The target is an RNA methyltransferase from Bacteroidota. Its site combines helices and loops rich in lysine and arginine with the hydrophobic side chains of nearby leucines.

Target sequence: MLSKNQIKEIQSLHLKKQRDNQKLFFVEGVKSVVEVLTHKPQIVSKVYGNKEFISNNAQQLNKLTINIFEITDDELQKISLQNNPNQVFALCNYFNEENYIIDLKKDFTFYLDDIRDPGNFGTILRLADWYGIKTVFCSPSSCDFYNPKVIQSTMGAFMRVNVIYSELDKLLNKQKAESVYGAVLTGENIYKSKLTAGLIIIGNEANGISDENLKLVTRPLTIPSHQTNGTESLNAAMATAIIVSEFYRQLKIM

Starting minibinder, 91 residues: ERSPSPSSRIEDFRDDNSLDRVIKRLLRFFADHDDGSDDDDDDEEIEQMIRLLRELIGVHNPDDYDDDYELLFLILDEAEDFLRRRRRRRR

All structures and binding outcomes here come from computation, and none has been measured. Initially, binder helix 2 lies against target H14, L15 and L81, the following loop reaches target R19, and binder helix 4 runs along the target from K4 to Q18. Each mutant is made from, and compared with, the template: the best design so far.

What do K24H, L27V and L74T do to the starting design?

Result: The mutant ranks far worse. In the template, K24 hydrogen-bonds to the backbone of target Q77 and S80, L27 rests on target H14, L15 and L81, and L74 meets target Q18. Shorter side chains may fail to reach these partners, but the mutant cannot be placed reliably on the target.

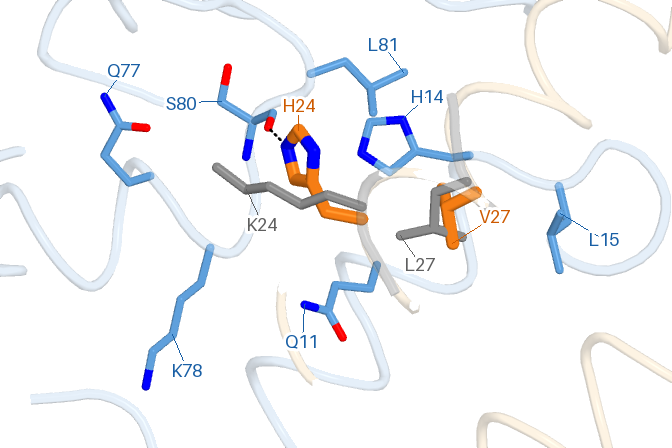
K24H and L27V near target H14, L15, Q77, S80 and L81, with old side chains gray, new ones orange and target residues blue. The close-ups each come from a single predicted structure, whose polar contacts are dashed; the text follows the consensus of the predictions, so the two can differ.

How do D66Q, D68I and L71N in helix 4 fare?

Result: They are predicted to diminish binding, and the binding geometry becomes uncertain. Binder D66 and D68 have little or no target contact, whereas L71 sits against target Q11 and S12, so losing the leucine is a plausible cause.

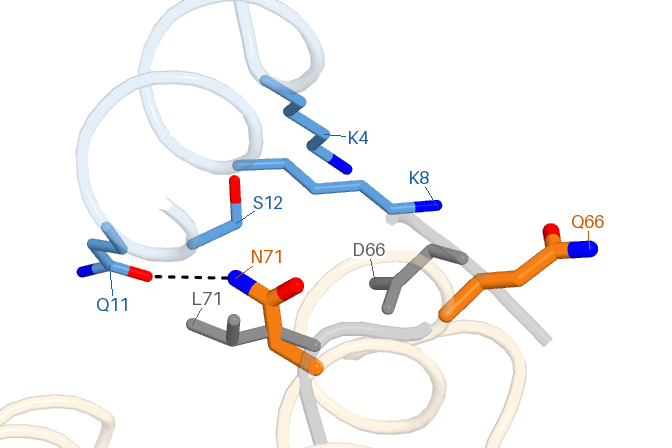
L71N and D66Q beside target K4, K8, Q11 and S12.

What follows from lengthening two acids with D34E and D68E?

Result: This mutant ranks better and becomes the template. In helix 4, E68 forms a salt bridge with target K4, where D68 had no lasting contact. Loop residue E34 keeps the salt bridge to target R19 and hydrogen bond to target N147, and adds packing against the latter. Extra reach seems useful, although binder F30 loses contact with target L15.

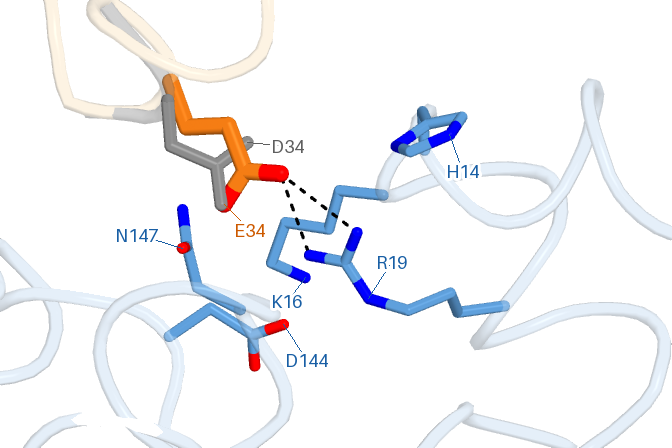
D34E with target R19, D144 and N147.

How does the template respond to D32N, L74S and E78D?

Result: A much weaker binder is expected, with no dependable placement. D32N in helix 2 removes the charge paired with target K149, while the helix 4 substitutions shorten side chains that rest on target Q18 and L15. Any of these could be responsible.

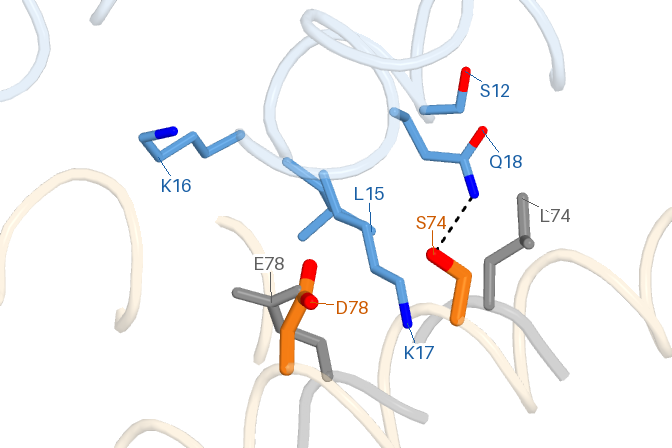
E78D and L74S near target L15, K16, K17 and Q18.

What if D35Y, E70F and D81L replace acids with more hydrophobic residues?

Result: The mutant is inferior by the score. Loop residue Y35 lies against target R116 and P118, where D35 made only glancing contact. However, helix 4 gives up its salt bridges from E70 to target K8 and from D81 to target K17, and binder D20 loses its bridge to target K78. The new packing probably cannot repay the lost charge pairing.

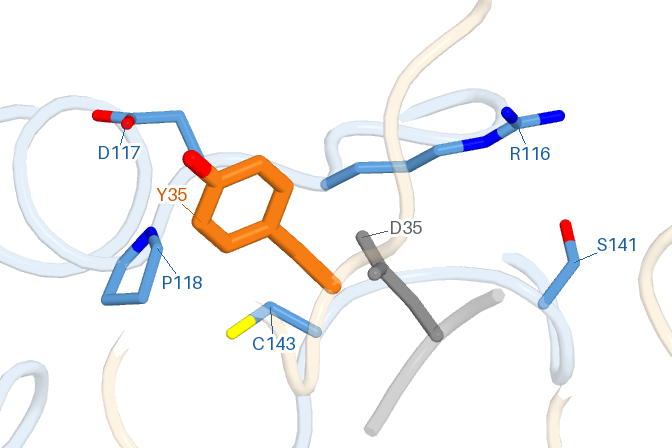
D35Y beside target R116, D117 and P118.

Where do K24D, R28V and D35S leave the design?

Result: It ranks worse. In helix 2, D24 and V28 lack the hydrogen bonds that K24 and R28 made to the target backbone at Q77, S80 and L81. V28 does touch target L81, and S35 settles against target R116, but that stretch of backbone appears to prefer long hydrogen-bond donors.

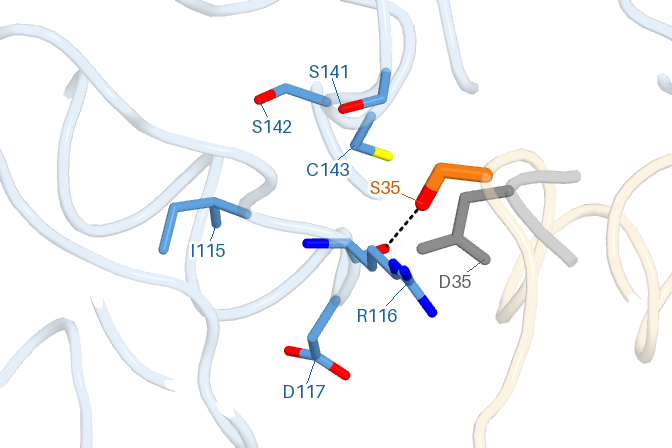
D35S with target R116, D117, S141 and C143.

What is the effect of D20E, A31D and D35S?

Result: Together they are predicted to boost binding, and all are carried forward. Where A31 in helix 2 only grazed the target, D31 hydrogen-bonds to target H14, fits against H14, P148 and K149, and bonds through its backbone to target N147. E20 loses the salt bridge to target K78, and S35 makes only light contact. Filling the space at position 31 is the likeliest gain, though it is not tested alone.

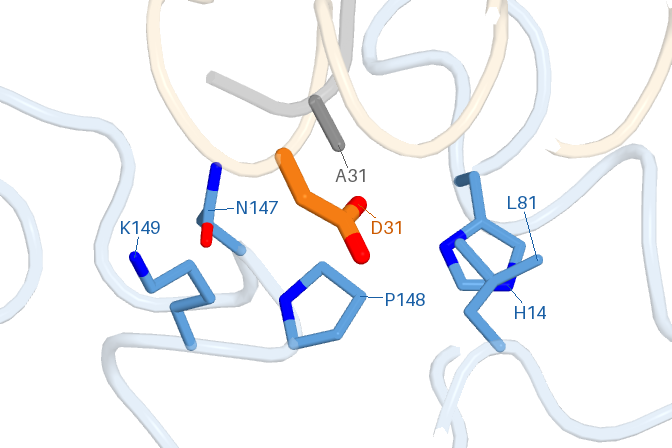
A31D among target H14, N147, P148 and K149.

How do D38E, D67F and L71Q compare with this template?

Result: The mutant is far inferior by the score. In helix 4, F67 still touches target K4 but lacks the aspartate's salt bridge to target K8 and hydrogen bond to the target N5 backbone. Q71 only brushes target K8 and S12, where leucine packed. Loop residue E38 keeps its bridge to target R116 but loses the hydrogen bond to target N207. These losses may add up.

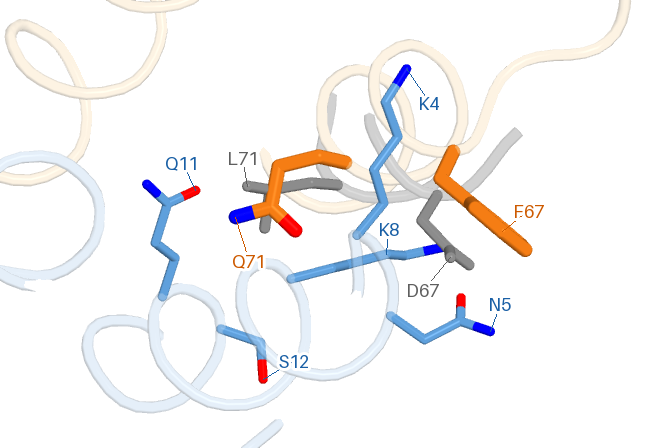
D67F and L71Q facing target K4, N5, K8 and S12.

What happens with D31W, D38E and L71S?

Result: This is expected to be a weaker binder. W31 extends its packing to target F26 and L81, and S71 trades leucine packing for hydrogen bonding to target Q11. E38 loses the aspartate's links to target R116 and N207. The costs at 38 and 71 may outweigh the new contacts, leaving the tryptophan's own value unresolved.

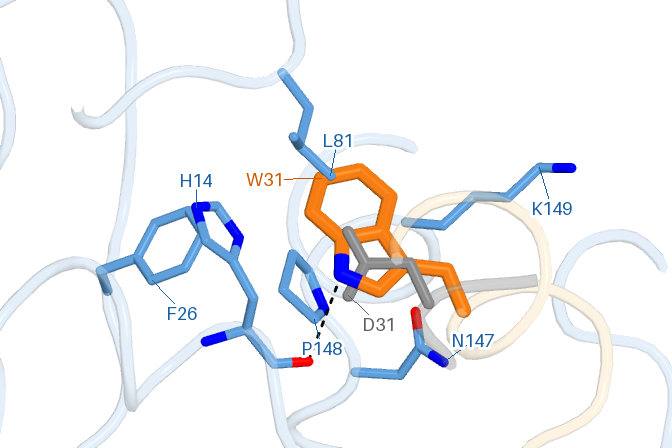
D31W among target H14, F26, L81 and P148.

What comes of E34Q, G36A and D67E?

Result: The mutant ranks about the same, so the template stays. Q34 lets go of target K16, R19 and N147, but also removes a negative charge near target D144. E67 keeps its packing without the polar bonds to target N5 and K8. Loop residue A36 gains packing and a backbone hydrogen bond with target R116, which glycine only skimmed. Gains and losses may cancel.

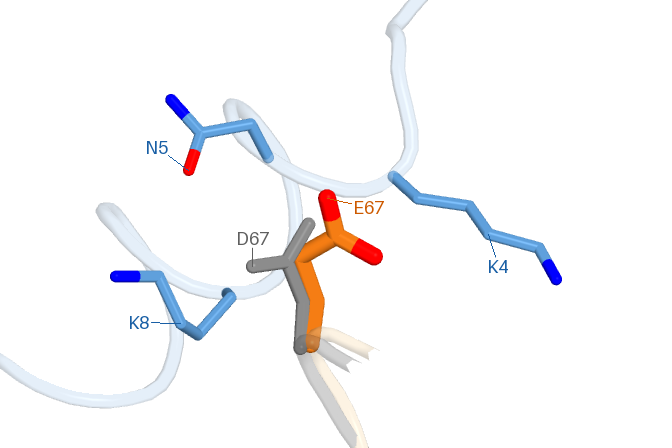
D67E beside target K4, N5 and K8.

How does a mutant carrying K24E, D32E and E78D perform?

Result: It ranks far worse, and no trustworthy complex emerges. Glutamate cannot donate the hydrogen bonds that K24 gives to the backbone of target Q77, K78 and S80. Altered lengths may also disturb the bridge from D32 to target K149 and the contacts of E78 with target L15, K16 and K17.

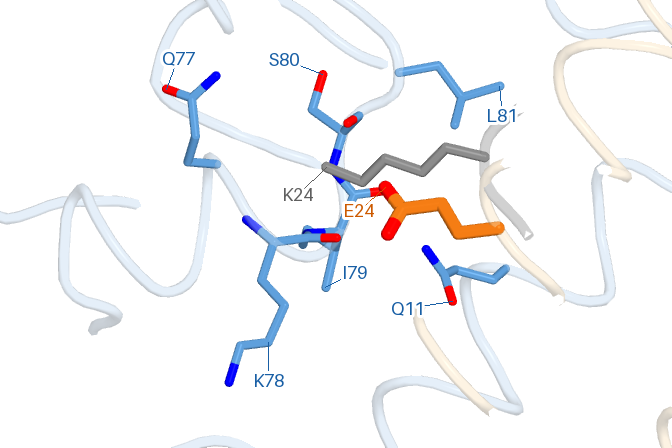
K24E, overlaid on the template's pose, near target Q77, K78, S80 and L81.

What do G58R, D67A and R86T bring?

Result: The mutant is superior by the score and becomes the template. R86T in helix 4 removes a positive charge near target R116, plausibly easing repulsion. A67 still lies against target K4, N5 and K8, suggesting that the aspartate's polar bonds are dispensable. Position 58 in helix 3 stays out of the interface, while binder S35 gains a hydrogen bond to the target C143 backbone.

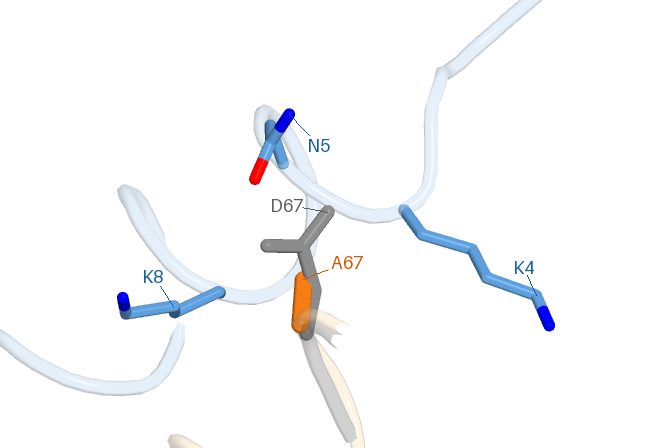
D67A beside target K4, N5 and K8.

How do the loop substitutions S37Q and H60Y fare with Y69R in helix 4?

Result: A stronger binder is expected, and the substitutions are kept. None of the old residues holds a target contact, and of the new ones only Q37 grazes target R116. The benefit may be indirect: target K4 exchanges its salt bridge with binder D66 for one with E68, and gains a hydrogen bond to the binder's D64 backbone.

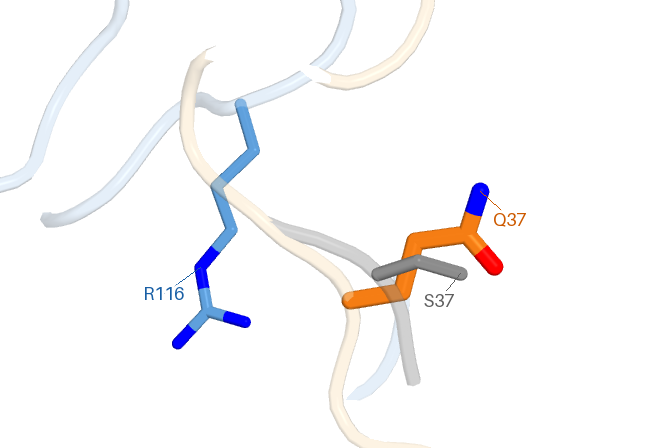
S37Q near target R116.

What about D15A in a loop, R25F in helix 2 and E45M in helix 3?

Result: They are predicted to diminish binding and are not kept. None of these positions engages the target before or after. Elsewhere, binder F30 leaves target L15, and D31 swaps its hydrogen bond to target H14 for bonds to target N147 and K149. These mixed shifts do not clearly explain the outcome.

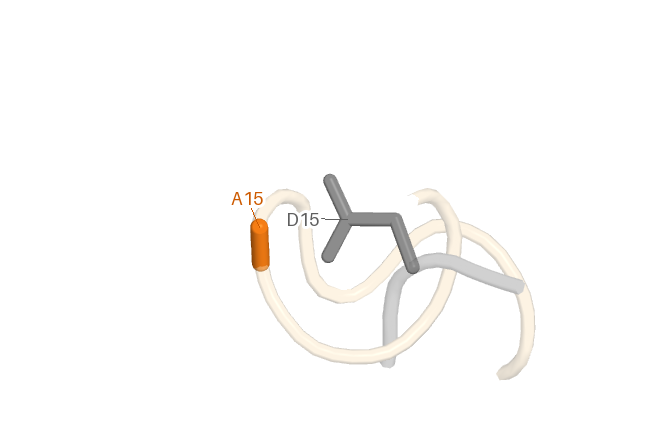
D15A, with the old binder overlaid on the new pose and no target residue near enough to draw.

The best design overall ranks far better than the start and has a confidently predicted interface. It carries D20E, A31D, D34E, D35S, S37Q, G58R, H60Y, D67A, D68E, Y69R and R86T.

Final sequence: ERSPSPSSRIEDFRDDNSLERVIKRLLRFFDDHESGQDDDDDDEEIEQMIRLLRELIRVYNPDDYDAERELLFLILDEAEDFLRRTRRRRR

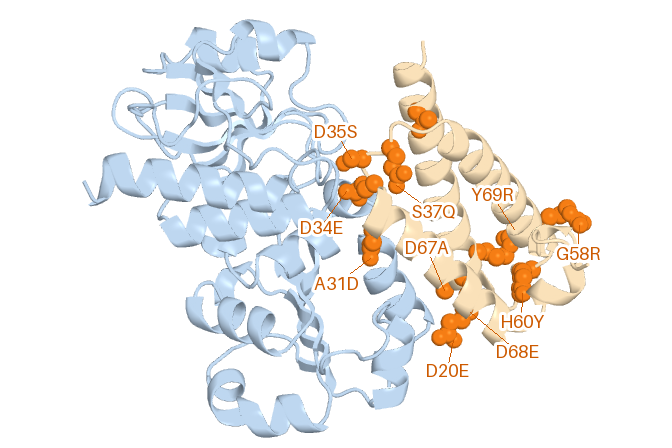
The final complex, with the target pale blue, the binder pale orange and side chains that differ from the start as orange spheres.

Against this target, the predictions favor hydrophobic packing surrounded by acids. Binder L27, F30 and I75 gather around target L15, while binder L71 and L74 cover target Q11, S12 and Q18. Binder D32, E34, D38, E68 and E70 pair with target K149, R19, R116, K4 and K8 respectively, and binder D77 and D81 share target K17. Aspartate at 31 fits beside target H14, and glutamate at 78 reaches target L15 and the K16 backbone. Positions 24 and 28 instead suit long, basic donors for the target backbone from Q77 to L81, and alanine suffices at 67.

The predictions disfavor acids at 24, smaller or polar replacements for the interface leucines, shortening E78, and trading the acids at 70 and 81 for hydrophobic residues. Positive charge at 86, near target R116, also seems best avoided. Because every mutant combines substitutions, each of these preferences remains an inference.